User: The target is a probable Brix domain-containing ribosomal biogenesis protein from a Candidatus Bathyarchaeota archaeon.

Target sequence: MILLTTSHRPTRRIRSLCNDLARSIPGLKRVNRGKMSLLEIAEKTLEMGAEKFIVVDRWKGGPGRIRLFKISNGSFGEIPPRLYISGVKLRREYKMPRDIVDKTISSLFLDASETVDREVERFRLSIADFLDLPAIKSLGETLNYEACMRISGGIDSWAYISFYLLSGNVEIGPRIKISHVVWDV

Starting minibinder: PSNAFFESMTEDEAYEYWKEHIAQDDDPDFVNFFNADDDDEEISASGLSSYEEDELELRRLRQ

Co-folded model of the target and the binder:
């Protein structure tokens, strides 16, 4: 389990993105930030039996960020990578039936079958490791999974995160445009 | 551009690059955060934006 929260006073789109992520990634538990400090978020993470948390915010009031934190030895710290995102497509923007928009995914893997460049490969394996997702290269090994996450390189952006239902091979969202990541956090 | 490109810049330089090259993305399927009509971010009683509150806490904890 991983605690998912925002900075203080998140915008409506940040709140919607977090809801979509919590529905799409098993083990992500959305917690409202309220007035809690990061230290209080770390304490709440431990109370829930977890040692990792995610904070989604907006940098300088502009691009979105996804920040990863780990708790160890009585303290917490940000760990790489930090994601900078330029845009999102929310589940509700896919023009799908309400029961699909609200669907909670119970079994997810990272689809590692696509050949990607070395920096994107490093990124997708780091994300799979942080999220405790199996990275599967052979699609014959996907029998017990409901959905997959894909992380791919793009022409108009460095990378994209996307989610697909295996039944029907349908993209459900969210889709996240990643401008870059930072490893030296 | 590469991740190393962004890591070689100051925050202000990276922000200006974003404004000039990334914020100009007109993909109709995405809401670009630079061009979105977001709700105004409420400033705390202390005058800090929400990301500044977290940045200050992290800075204090590193000391």
């Amino acid at each position: 389990m991983i605690l998912l929260t925002t900075s203080h006073r998140p915008t409506r789109r940040i709140r919607s993105l977090c809801n979509d992520l919590a529905r799409s990634i098993p083990g992500l538990k959305r917690v409202n930030r309220g007035k809690m400090s990061l230290l209080e978020i770390a304490e709440k993470t431990l109370e829930m039996g977890a040692e990792k948390f995610i904070v989604v915010d907006r940098w300088k009031g502009g691009p979105g960020r996804i920040r990863l934190f780990k708790i160890s030895n009585g303290s917490f710290g940000e760990i790489p990578p930090r994601l900078y995102i330029s845009g999102v497509k929310l589940r509700r923007e896919y023009k799908m039936p309400r029961d699909i928009v609200d669907k909670t995914i119970s079994s997810l893997f990272l689809d590692a079958s696509e050949t990607v460049d070395r920096e994107v490969e490093r990124f997708r394996l780091s994300i799979a490791d942080f999220l405790d997702l199996p990275a599967i290269k052979s699609l014959g090994e996907t029998l017990n999974y409901e959905a997959c996450m894909r992380i791919s390189g793009g022409i108009d952006s460095w990378a994209y995160i996307s989610f697909y239902l295996l039944s029907g091979n349908v993209e459900i969202g969210p889709r996240i445009k990643i401008s870059h990541v930072v490893w030296d956090v | 551009p590469s991740n190393a490109f962004f890591e070689s810049m100051t925050e202000d330089e990276a922000y200006e690059y974003w404004k000039e090259h990334i914020a100009q993305d007109d993909d109709p399927d995405f809401v670009n955060f630079f061009n979105a009509d977001d709700d105004d971010e409420e400033i705390s009683a202390s005058g800090l934006s929400s990301y500044e509150e977290d940045e200050l806490e992290l800075r204090r904890l590193r000391q």

Advisor: All structures and outcomes here come from prediction, and none from binding measurements.

User: What do the binder changes F33E, L48F and E55R do?

Advisor: They are predicted to destabilize the complex, so the starting design remains the baseline. In that design, F33 rests against the target's I14, P63, I85 and V88, and E55 forms salt bridges with its R65 and R67. The mutant cannot be placed reliably, but a charge in that hydrophobic patch and an arginine facing arginines are both plausible causes.

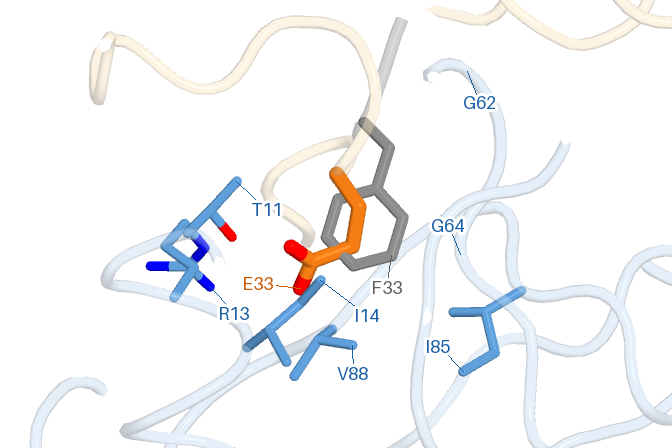
F33E near target I14, I85 and V88, with the old side chain gray, the new one orange and target residues blue. Here and below, any dashes link polar atoms that lie close in one sampled model; the description keeps to bonds found in a majority of the models.

User: And F6W, V31P and S50A?

Advisor: The modelled interaction gets stronger, and this mutant becomes the baseline. W6 keeps the packing on target H180 with a larger ring. P31 only grazes target R13 and V88, where valine had packing and a backbone hydrogen bond. A50 still touches target H8 but gives up serine's hydrogen bonds. These contacts do not readily explain the gain.

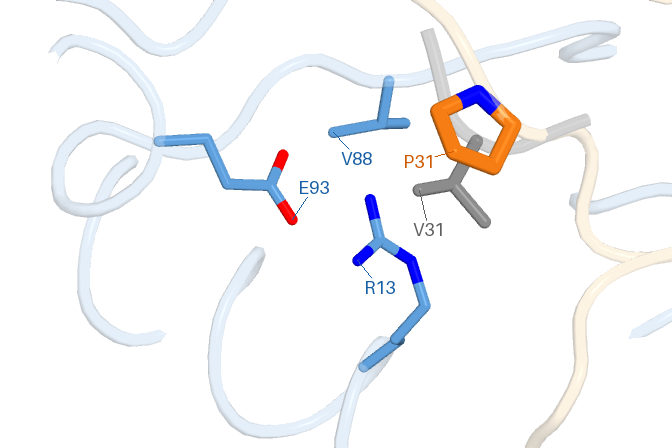
V31P beside target R13, V88 and E93.

User: What happens with A14R, F34A, S49L and Y51W?

Advisor: This combination is predicted to stabilize the complex, and all of it is carried forward. L49 now reaches target K60, while W51 lies against target W59 and K60, as tyrosine did. Leucine and a broad indole ring may suit lysine's hydrocarbon stem. R14 and A34 lose their packing on target W59 and G62, respectively, and no single change can be credited.

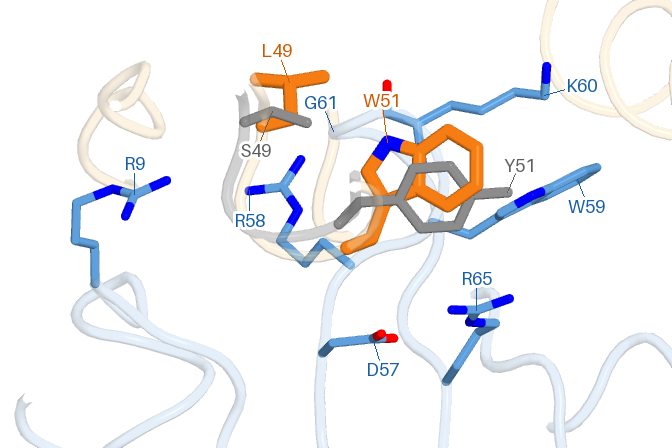
Y51W and S49L around target R9, W59 and K60.

User: How about P31E, A36S, E41D and E55L?

Advisor: The modelled interaction gets much weaker. E31 gains a salt bridge with target R13 but also comes close to the negative E93. S36 loses alanine's packing on R13, and D41 has no lasting contact. In the binder's third helix, L55 cannot form the salt bridges with target R65 and R67, a likely cost.

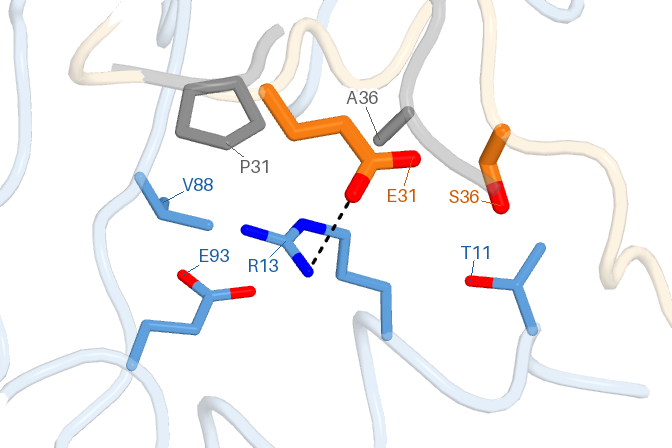
P31E and A36S near target T11, R13 and E93.

User: What about E42W, E55D and L58Y?

Advisor: Together they are predicted to destabilize the complex. W42 exchanges a backbone hydrogen bond to target R9 for packing on H8 and R9. D55 keeps both salt bridges despite being shorter. Y58 leaves target L38 and extends toward G77 and E78, hydrogen bonding to the E78 backbone. Leucine may fit the hydrophobic L38, F69 and F76 patch better, though this mutant does not isolate it.

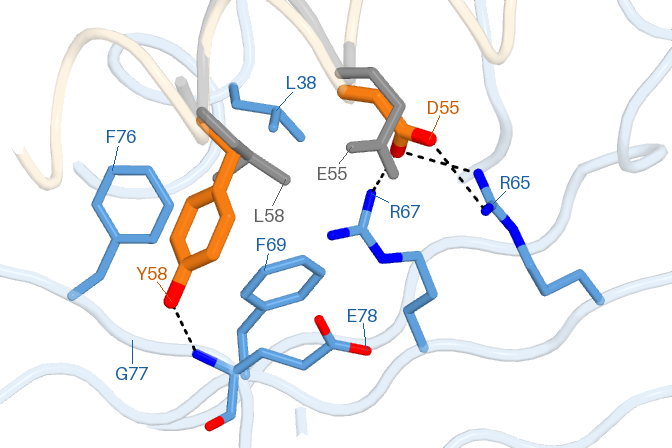
L58Y and E55D with target L38, R65, R67, F69 and F76.

User: What is the effect of E11Q, D25S and A36L?

Advisor: Predicted binding weakens, and the baseline stands. Q11 and L36 keep their predecessors' packing on target W59 and R13, respectively, but S25 loses the salt bridge to target K177. Removing negative charge from a binder that faces so many basic residues may be the problem.

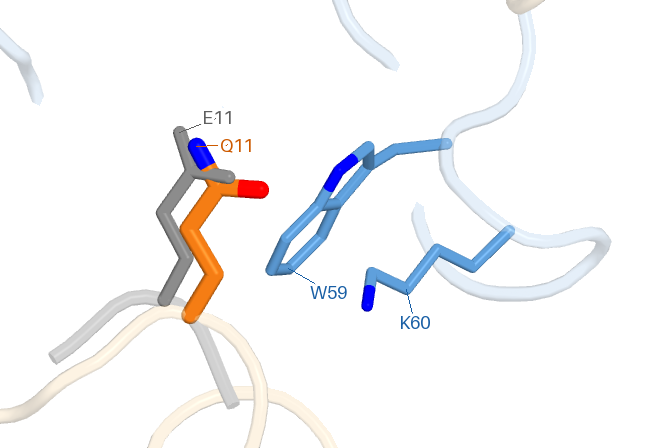
E11Q next to target W59 and K60.

User: How does a mutant with E41V, I43L and S44G fare?

Advisor: Its modelled interaction is stronger, making it the new baseline. Glutamate at 41 only brushed the target, whereas valine settles against R58 and G61, perhaps because a compact nonpolar group suits the arginine stem and the exposed backbone there. L43 and G44 still hardly meet target R9. Nearby, binder D37 gains hydrogen bonds to target T11 and the R13 backbone, while binder D38 loses some of its own.

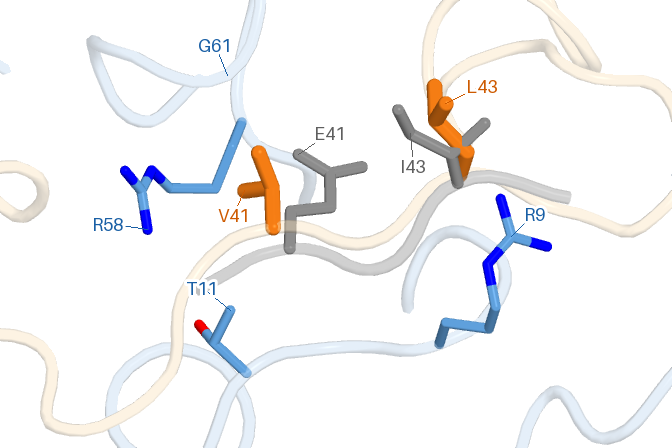
E41V and I43L near target R9, T11, R58 and G61.

User: And P31V, V41E and G44S?

Advisor: Restoring these starting residues is predicted to destabilize the complex. V31 adds packing on target R13 and keeps the backbone hydrogen bond to V88 that P31 also makes in the current baseline. E41 loses the packing on target R58 and G61, and binder D37 loses its hydrogen bond to T11. That supports a role for V41, although position 44 changes with it both times.

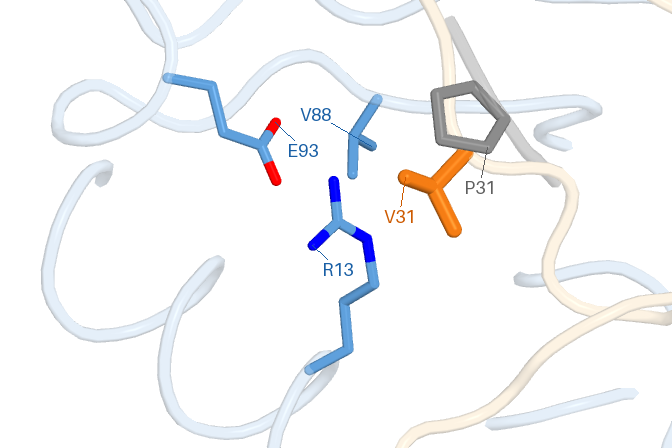
P31V beside target R13, V88 and E93.

User: What do F30Y, D38S and A50Q give?

Advisor: A much weaker modelled interaction. Y30 keeps the packing on target V88, R175 and K177 and adds K89, while Q50 reaches target R9 as well as H8. S38, however, loses both the packing and the salt bridge that aspartate had with target R12, which is the most evident local cost.

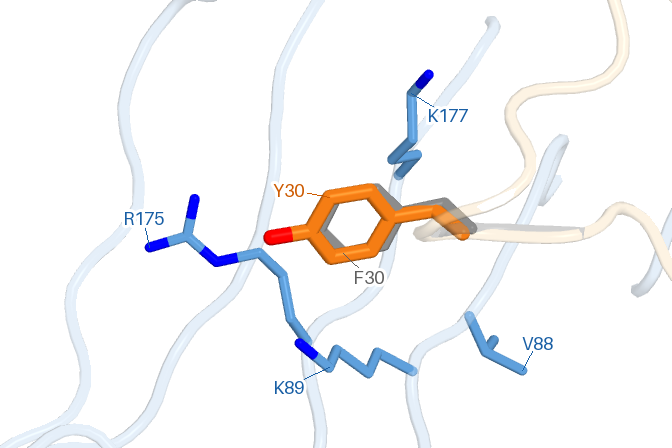
F30Y among target V88, K89, R175 and K177.

User: What if F30Y comes with P1I and I22L?

Advisor: That mutant is predicted to destabilize the complex. Position 1 scarcely reaches target W158 with either residue. L22 loses isoleucine's packing on target S86, and Y30 shifts from V88 to G87 while staying on R175 and K177. Even similar side chains may fit these surfaces less closely.

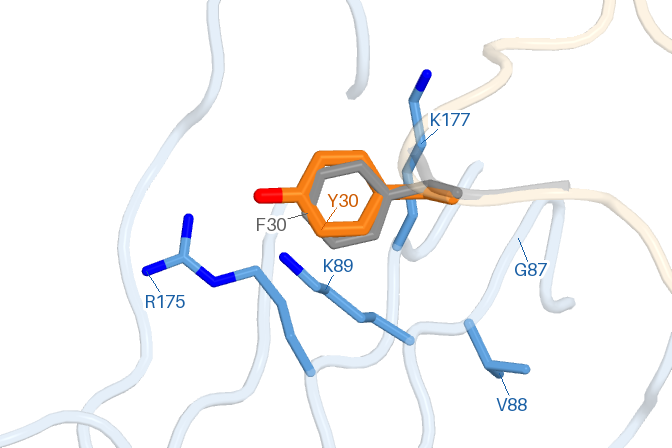
F30Y with target G87, V88, R175 and K177.

User: How do Y15D, W18Y and D39S affect it?

Advisor: Predicted binding falls sharply. In the second helix, D15 still touches target W59 and K60, and Y18 still touches G62 and P63, but both offer less nonpolar surface than the residues they replace. In the loop, S39 loses the packing on target T11 and the hydrogen bond to the R12 backbone. Any of these could contribute.

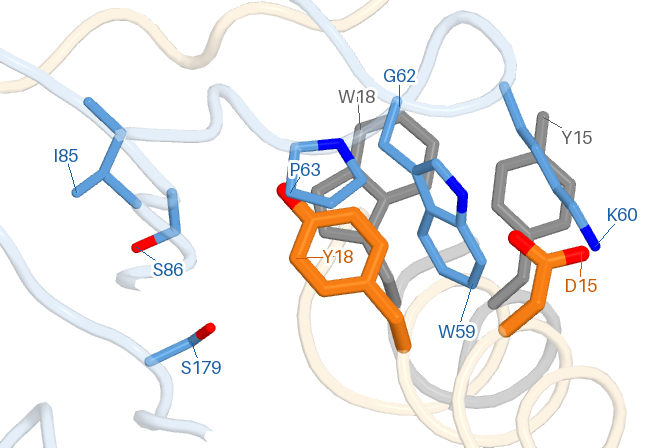
W18Y and Y15D against target W59, K60, G62 and P63.

User: What about D37N, L49F and E57I?

Advisor: They are predicted to destabilize the complex greatly. D37 hydrogen bonds to target T11 and the R13 backbone and forms a salt bridge with R58. The similarly sized N37 holds none of these, suggesting that the charge matters. I57 still touches target L38 but cannot accept hydrogen bonds from the L38 and L39 backbone, as glutamate does. F49, like leucine in this baseline, makes little contact.

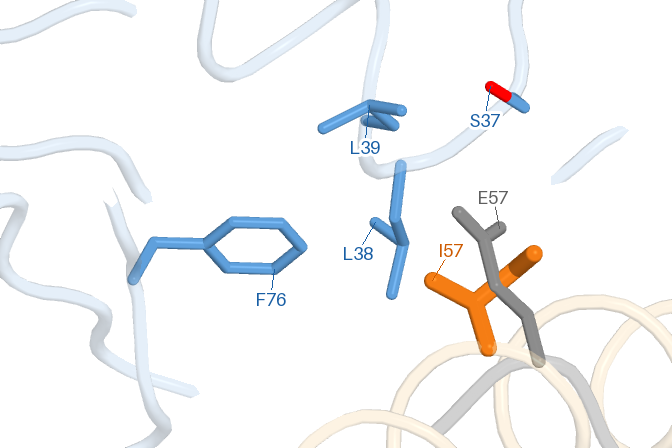
E57I near target S37, L38 and L39.

User: And F30V, N32E and L43H?

Advisor: The modelled interaction becomes far weaker. V30 still touches target V88, R175 and K177 and adds G87 and Y160, but it has no flat ring to lay against the long basic side chains. Positions 32 and 43 stay peripheral. In the first helix, binder N3 also shifts from target W158, H180 and V181 toward E119 and W183, so the cause may not be local.

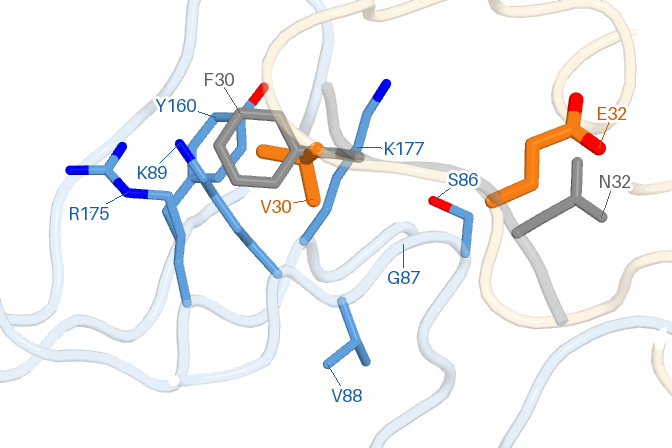
F30V and N32E near target G87, V88, Y160, R175 and K177.

User: What happens with D29N, D37F, D39F and E57A?

Advisor: A large destabilization is predicted. Position 29 hardly touches target K89 either way. F37 and F39 lose the aspartates' polar contacts around target T11, R12 and R13 without finding steady packing, and A57 lets go of target S37, L38 and L39. These sites appear to need hydrogen bond acceptors, which neither phenylalanine nor alanine offers in its side chain.

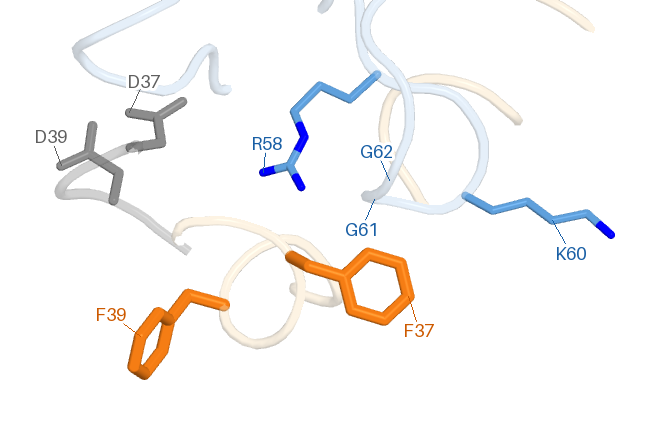
D37F and D39F near target R58, K60, G61 and G62, with the old binder overlaid on the new pose.

User: How does F30Y do alongside V41I and L49F?

Advisor: This mutant's modelled interaction is much weaker. Y30 gains a hydrogen bond to target R175 and touches K89 but leaves V88. I41 packs on target R58 and G61 like valine, and F49 remains marginal. Binder D38 also loses its packing on target R12. These modest shifts hardly account for so large a drop. Every mutant with F30Y falls behind, though it never appears alone.

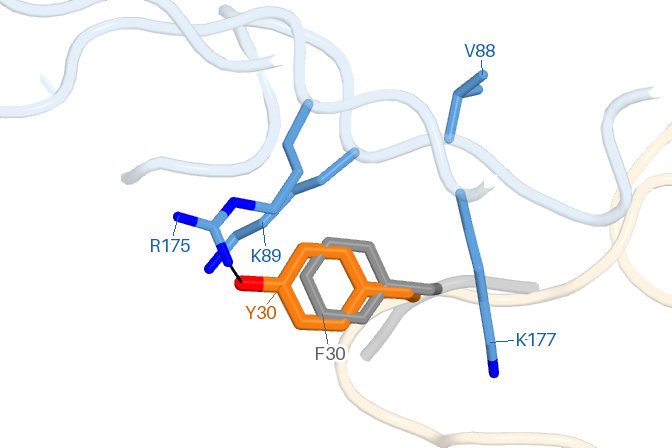
F30Y beside target V88, K89, R175 and K177.

User: What do E7D, A34V and E42D do?

Advisor: They are predicted to destabilize the complex, leaving the baseline in place. Each adds contact: D7 hydrogen bonds to the backbone of target W183 and D184, V34 packs on G62, and D42 forms a salt bridge with R9. However, binder N3 loses its hold on target W158, H180 and V181, so repositioning of the first helix may offset the gains.

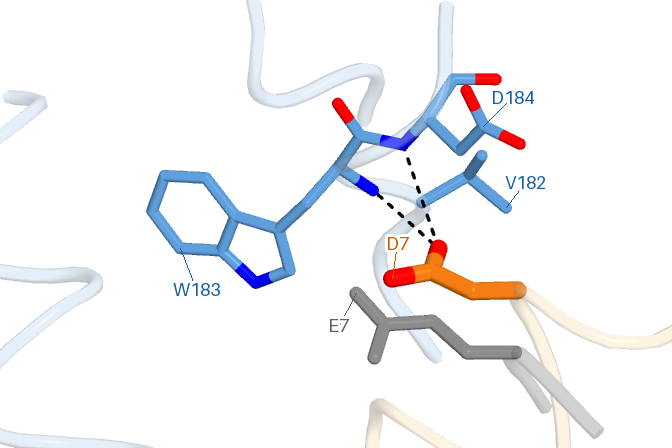
E7D near target V182, W183 and D184, with the old binder overlaid on the new pose.

User: Which design is best overall, and what does this target want?

Advisor: The best is the baseline carrying F6W, A14R, V31P, F34A, E41V, I43L, S44G, S49L, S50A and Y51W. Its modelled interaction is far stronger than the starting design's, and its interface is predicted with confidence.

Final sequence: PSNAFWESMTEDERYEYWKEHIAQDDDPDFPNFANADDDDVELGASGLLAWEEDELELRRLRQ

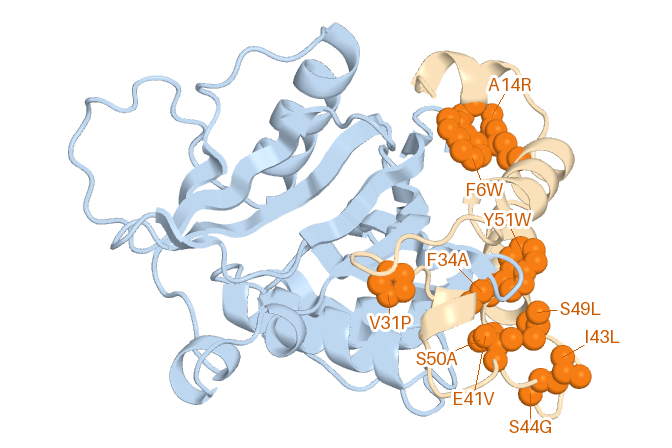
The whole final complex, with the target pale blue, the binder pale orange and side chains that differ from the start as orange spheres.

The predictions favor acidic side chains at the target's basic and backbone sites: binder D37, D38 and D39 around target T11, R12, R13 and R58, binder E55 at R65 and R67, and binder E57 at the L38 and L39 backbone.

They also favor aromatic rings on the neighboring surfaces: binder F33 on target I14, I85 and V88, F30 on V88, R175 and K177, Y15 and W51 on W59 and K60, W18 on P63, and W6 on H180. Compact nonpolar residues suit binder position 41, against target R58 and G61, and position 58, against L38, F69 and F76.

Because the changes come in groups, each preference is an inference. The predictions argue against neutralizing those acids, putting charge at 33, replacing F30, or shrinking the rings at 15 and 18. They also caution against trusting an extra local contact when the binder loses its hold elsewhere.